# Reading a minibinder's interface with the toxin Doc

An arginine on a helix of Doc, a toxin from the Terrabacteria group, meets a leucine, a phenylalanine and a serine of an 83-residue minibinder. Its long stem offers a surface for packing, and its tip offers charge and hydrogen bonds.

The target: MIYLTLDELVHVAERTLGGKVEVRDYGLLEAAVARPRASVFGGDAYPDLKAKTAALLHSLARNHALVDGNKRLALAATIAFLGVNGRRLTFSNDEAYDFIIAVATGDLDDVAAIAARIRDSIEPR

The starting binder: EEEEEREERIRRLGRLLPDDADFYMDAAERLLEEAEEEEEEEDEEAEERILFYLSVAAAFAGEDEEREERLRALQRRFRRRFR

A model of the two together, with the target as the first chain:
């Protein structure tokens, strides 16, 4: 399992937003990037890649760490995290957009449900 | 030393994901072509989607000159259509 660091997440944000990154709260970025490693009762809170990805995505789409561009960062970071772990999304471009909007608006709010959607939509690179 | 390892991981991200850059540039281009053929219609949904795809593509264009040039050309077309 390869995790993104805060520096890597910031790099992804800078690339995604054309250098126009305004961070409202660096603590929220750090919390989001750390979430895939979270533990409960000494075990992994998010035991596999799809659950870890869902936790990262949910945090980035919902925690408003940036002034602008949170949805775009959420998808880009998801793609990056899956990519360093040898996976890719199989969504069409419309499905990817709609998926991110649904998470960001709370229409798809449950991390387990997000993970299930990811499970059905990833493949080996 | 730690900086070298960090820089190597960042370069690896850019090298592993160029197909994703192409994928979202293709999506943006298709929507731009449709928007450019439409007569004088405001299309906020298309504008938002195209910006979204171009932004995500930018994350993974990497240091490949051809991809970056394509991205810049699409960004210029986007600005012309939606400004």
């Amino acid at each position: 399992m390869i995790y993104l660091t805060l520096d890597e997440l910031v790099h992804v944000a800078e690339r995604t937003l054309g250098g126009k990154v305004e961070v409202r709260d660096y603590g929220l970025l750090e919390a989001a990037v750390a979430r895939p490693r979270a533990s409960v009762f000494g075990g992994d809170a998010y035991p596999d890649l799809k659950a870890k990805t869902a936790a990262l995505l949910h945090s980035l789409a919902r925690n408003h760490a940036l002034v602008d561009g949170n949805k775009r960062l959420a998808l880009a970071a998801t793609i990056a995290f899956l990519g360093v772990n040898g996976r890719r999304l199989t969504f069409s471009n419309d499905e990817a957009y709609d998926f991110i909007i649904a998470v960001a608006t709370g229409d798809l709010d449950d991390v387990a449900a997000i993970a299930a959607r990811i499970r059905d939509s990833i493949e080996p690179r | 030393e730690e900086e070298e390892e960090r820089e190597e991981r960042i370069r690896r991200l850019g090298r592993l994901l160029p197909d994703d850059a192409d994928f979202y540039m293709d999506a943006a281009e298709r929507l731009l072509e449709e928007a450019e053929e439409e007569e004088e219609e405001e299309d906020e949904e298309a504008e938002e989607r195209i910006l979204f795809y171009l932004s995500v593509a930018a994350a993974f264009a990497g240091e490949d000159e051809e991809r970056e040039e394509r991205l810049r050309a699409l960004q210029r077309r986007f600005r012309r259509r939606f400004r």

All structures here are computed, and so are the effects on binding; nothing is measured. Each design makes one swap in the parent, meaning the best binder so far.

## S55I

Is S55I a gain or a loss for binding, in your view? Seemingly a large loss, by prediction. Ser55, on the binder's third helix, lies against the target's Thr16 and Arg72 and hydrogen-bonds to that arginine. Isoleucine yields no reliable model of the complex, so we can only infer that its branched side chain fits poorly.

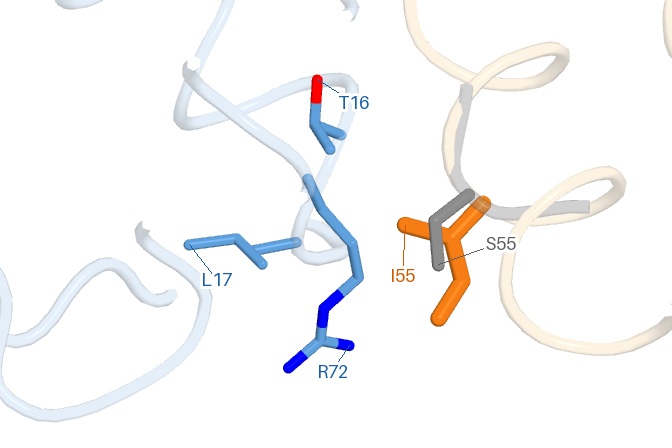
S55I near target Thr16, Leu17 and Arg72, with the old side chain gray, the new one orange and target residues blue. In every panel, a dashed line is a polar contact in that particular model; only those that persist from model to model count as bonds in the text.

## S55R

Would you expect S55R to bind less well than the parent? Yes, far weaker binding is predicted. The new arginine touches target Arg72 but loses serine's hydrogen bond and its contact with target Thr16. Two positive charges now sit close together, probably adding repulsion to crowding.

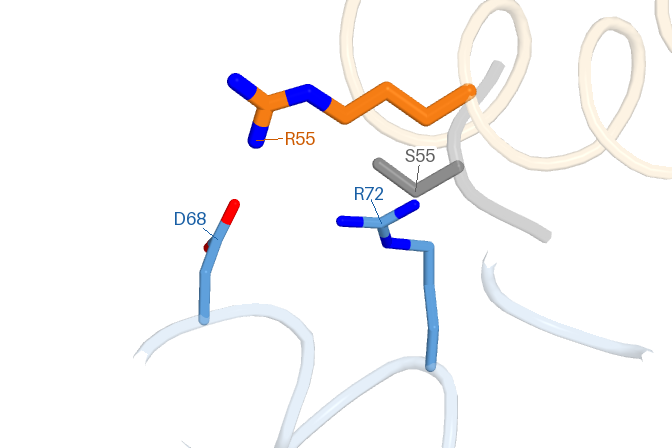
S55R near target Asp68 and Arg72, with the old binder overlaid on the new pose.

## A59N

True or false: A59N changes binding very little? False; predicted binding deteriorates. Ala59, a turn further along the third helix, rests on target Thr16. Asparagine hydrogen-bonds to that threonine and reaches target Val12 and Arg15, but binder Phe60 loses touch with target Ala76. Accommodating the amide may disturb neighboring packing.

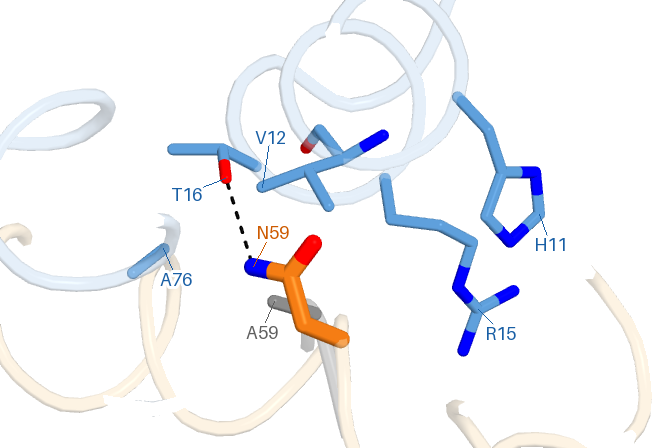
A59N among target Val12, Arg15, Thr16 and Ala76.

## Y24I

Does Y24I weaken binding? Yes, it is predicted to. From the binder's second helix, Tyr24 spans target Ile79 and Asn93. Isoleucine holds no lasting contact, and binder Phe23 leaves target Ser92. The shorter side chain apparently lacks the ring's reach.

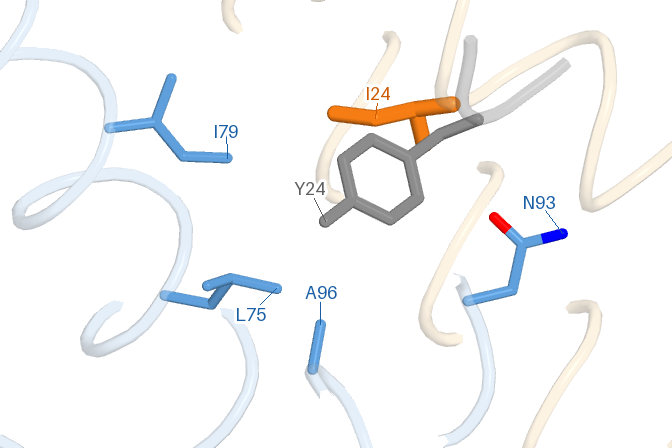
Y24I near target Leu75, Ile79 and Asn93.

## F52D

Would you call F52D a gain or a loss? The prediction is a loss. Phe52, on the third helix, nestles among the target's Lys71, Arg72, Leu75, Tyr97 and Ile100. Aspartate forms salt bridges with both positive residues and a hydrogen bond with the tyrosine, but gives up the leucine and isoleucine. The new polar bonds seem not to repay the lost hydrophobic packing.

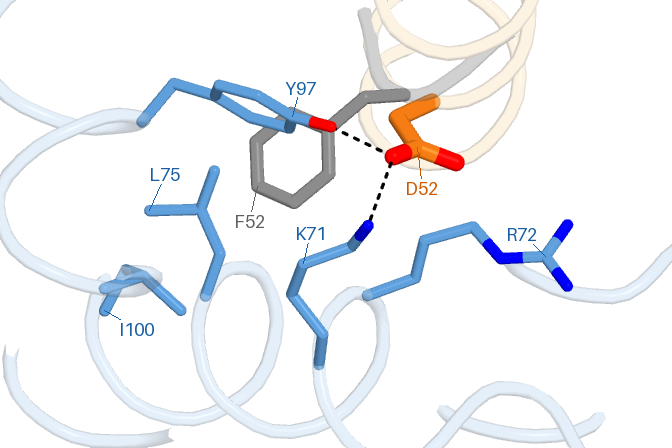
F52D among target Lys71, Arg72, Leu75, Tyr97 and Ile100.

## Y53R

Should we anticipate weaker binding from Y53R? Yes, much weaker binding is expected. Binder Tyr53 hydrogen-bonds to target Asn93 and Asp94 and leans on target Tyr97. Arginine keeps a bond to the Asn93 backbone and pairs with Asp94, but misses Tyr97. A flexible chain may be a poor substitute for a rigid ring, though the contacts hardly explain so large a drop.

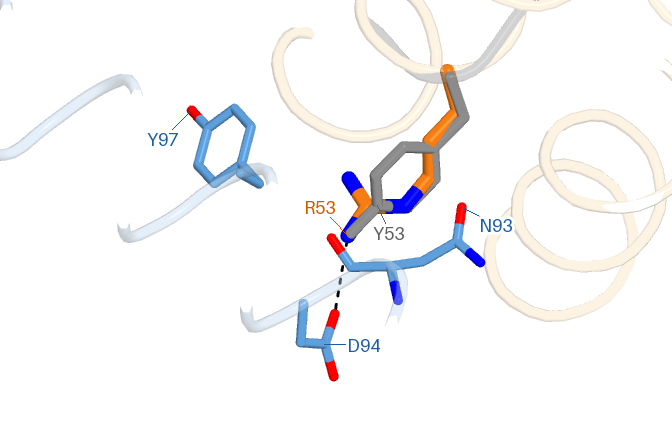
Y53R beside target Asn93, Asp94 and Tyr97.

## S55H

True or false: S55H leaves binding much as it is? False; modelled binding deteriorates sharply. Like serine, histidine touches target Thr16 and hydrogen-bonds to target Arg72, yet binder Phe52 loses target Ile100. With isoleucine and arginine also faring badly, limited room is the likeliest common cause.

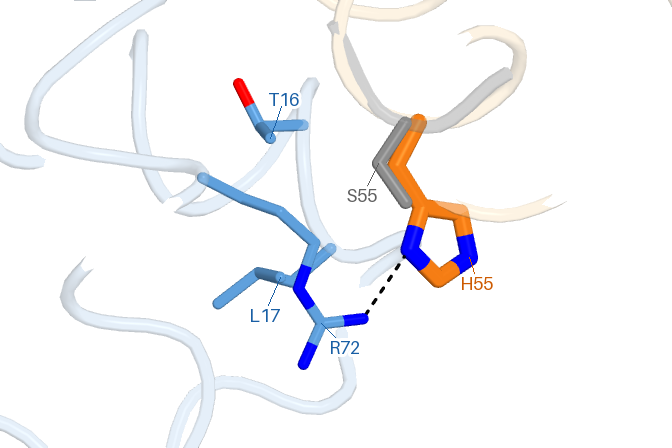
S55H near target Thr16, Leu17 and Arg72.

## D20Q

Does D20Q weaken binding? No, predicted binding looks unaffected. On the second helix, glutamine keeps aspartate's contact with target Ile79 but drops its salt bridge to target Arg125, which binder Leu16 now touches. That bridge appears dispensable, but with no gain the parent stays.

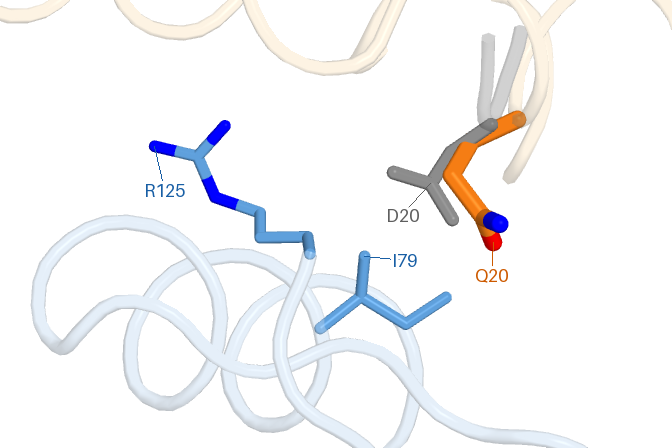
D20Q near target Ile79 and Arg125.

## R30Y

What is your view of R30Y, gain or loss? Neither; it is computed to be a wash. Arg30, on the second helix, only grazes target Asn93, and tyrosine finds no stable partner. The position probably lies too far out to matter.

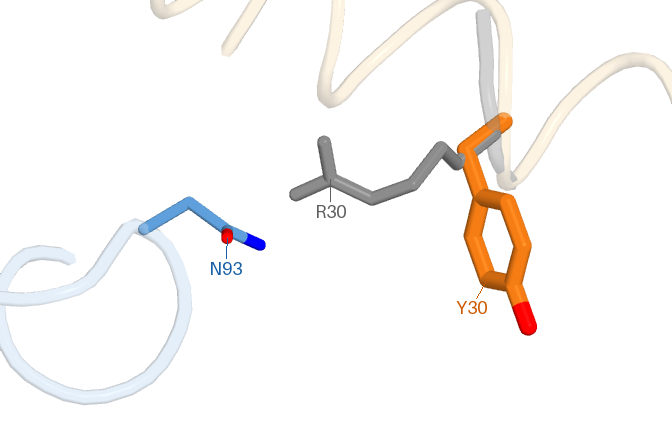
R30Y near target Asn93.

## A58K

Would you expect A58K to bind less well than the parent? Yes, weaker binding is predicted. On the third helix, Ala58 hydrogen-bonds through its backbone to target Arg15. Lysine keeps that bond and adds packing against target Arg15 and Gly18. Bringing a positive charge toward the arginine may outweigh the extra contact.

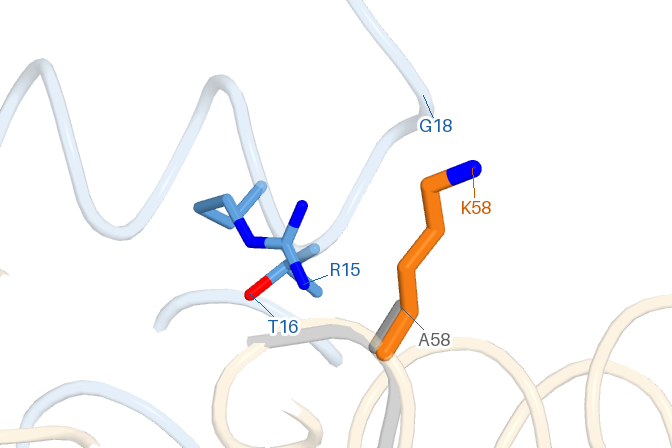
A58K beside target Arg15, Thr16 and Gly18.

## A27G

True or false: A27G makes little difference to binding? False; predicted binding improves, and this design becomes the parent. Ala27, on the second helix, presses against target Asn93, which glycine merely brushes. Binder Tyr53 gains a hydrogen bond to the backbone of target Asp94, while losing one to the Asn93 side chain and its contact with target Tyr97. Removing the methyl group may let this patch settle more comfortably.

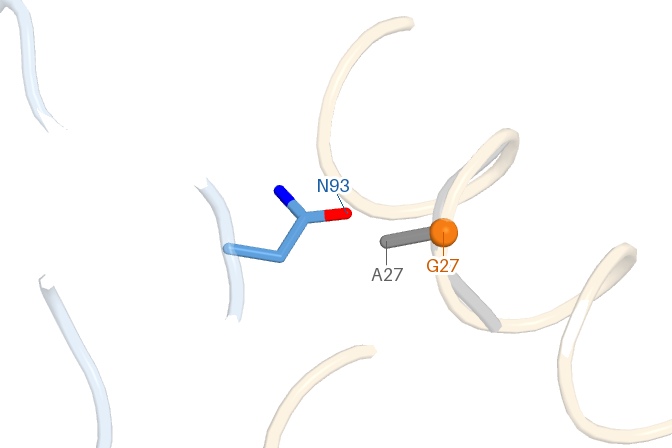
A27G beside target Asn93.

## I10Y

Does I10Y, added to A27G, weaken binding? No, modelled binding looks unchanged, and the swap is not kept. Ile10, on the first helix, touches target His11. Tyrosine also reaches target Asp7 and Glu8 and hydrogen-bonds to the Asp7 backbone. Such polar contacts may only replace those that water supplies.

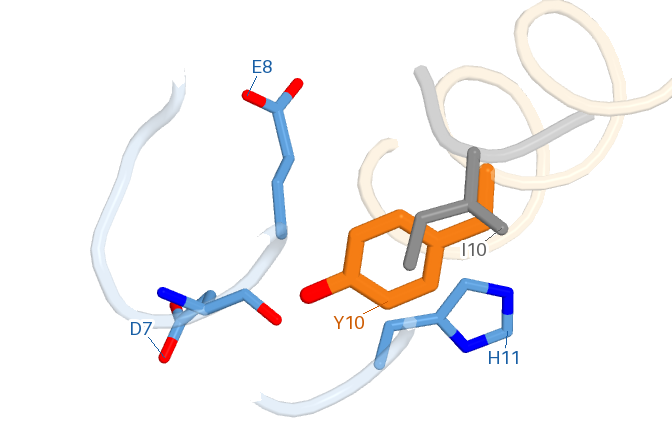
I10Y near target Asp7, Glu8 and His11.

## R49F

Do you take R49F for a gain or a loss? Seemingly a loss, as modelled. Arg49, on the third helix, forms salt bridges with target Asp94 and Asp98 while lying against target Tyr97. Phenylalanine preserves only the packing, which suggests that this acidic patch rewards a positive charge.

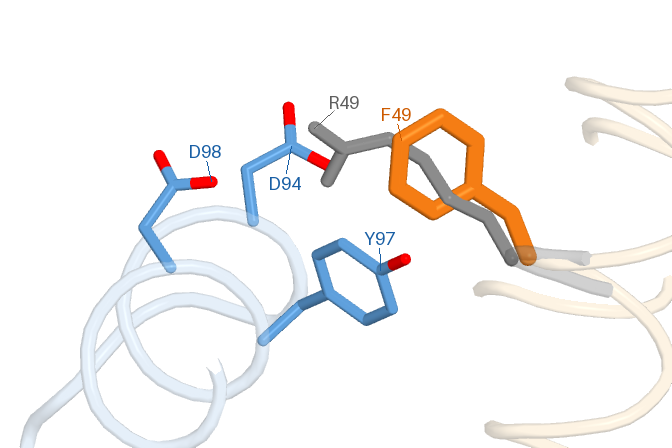
R49F beside target Asp94, Tyr97 and Asp98.

## F23M

Should we anticipate weaker binding from F23M? No, comparable binding is expected, and the parent stands. Phe23, on the second helix, covers target Ser92 and Asn93, whereas methionine just skims target Phe91 and Asn93. A ring resting on those polar residues apparently contributes little.

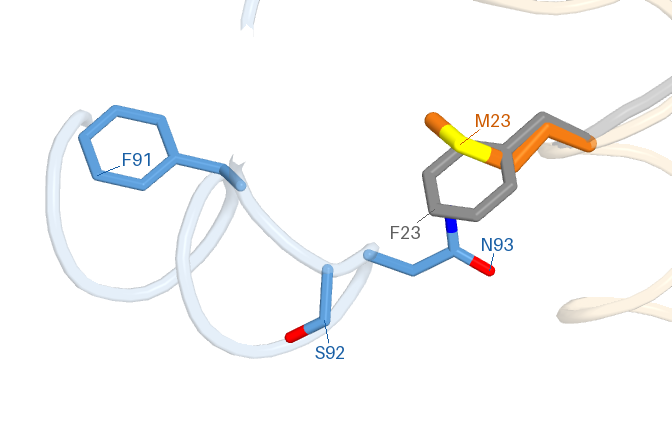
F23M near target Phe91, Ser92 and Asn93.

## L17N

True or false: L17N hardly alters binding? False; computed binding improves, and the swap joins A27G in the parent. Leu17, in the loop after the binder's first helix, touches target Ile79 and Arg125; asparagine keeps only Ile79. Binder Asp20 loses its bridge to Arg125, while binder Glu63 gains one to target Arg15. Asparagine often suits turns and may help the binder reseat, though its own contacts do not explain the gain.

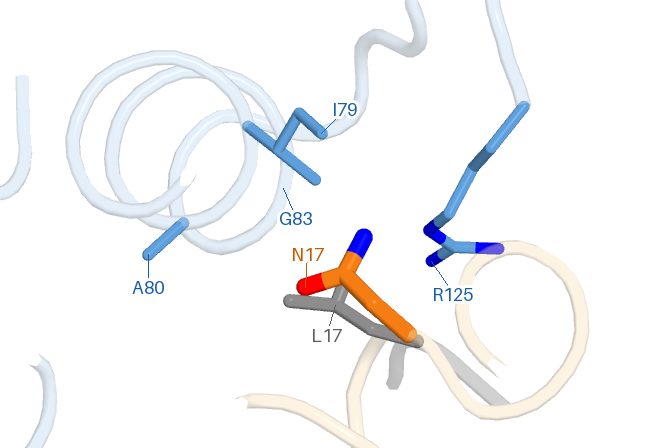
L17N near target Ile79, Ala80, Gly83 and Arg125.

## Y24N

Does Y24N weaken binding? Yes, according to the prediction. In this parent, Tyr24 lies against target Leu75 and Asn93. Asparagine scarcely reaches Asn93, and the bridge from binder Glu63 to target Arg15 disappears. As with isoleucine, a smaller side chain seems unable to span the gap.

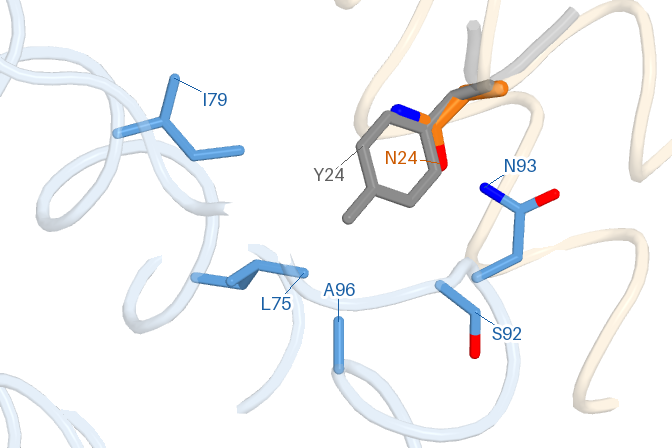
Y24N near target Leu75, Ile79 and Asn93.

## The binder with A27G and L17N

The best design overall carries A27G and L17N and is predicted to bind better than the start, with a confidently modelled interface.

Its sequence: EEEEEREERIRRLGRLNPDDADFYMDGAERLLEEAEEEEEEEDEEAEERILFYLSVAAAFAGEDEEREERLRALQRRFRRRFR

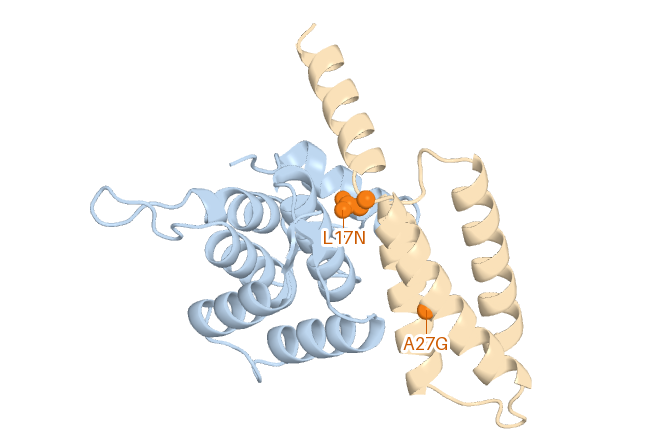
The final complex, with Doc pale blue, the binder pale orange and the A27G and L17N positions as orange spheres.

So what does Doc want from a binder? The predictions favor an interface built around the binder's third helix: hydrophobic Phe52 among target Arg72, Leu75 and Ile100, aromatic Tyr53 hydrogen-bonding to target Asn93 and Asp94, and positive Arg49 facing target Asp94 and Asp98. Elsewhere on the binder, they favor the long ring of Tyr24, glycine at 27 and asparagine at loop position 17. Binder positions 10, 20, 23 and 30 tolerate the swaps tried.

Near target Arg15, Thr16 and Arg72, the predictions favor keeping binder Ser55, Ala58 and Ala59 small. They disfavor bulk or positive charge there, as well as giving up the binder's rings at 24, 52 and 53, even where a new salt bridge is offered in exchange.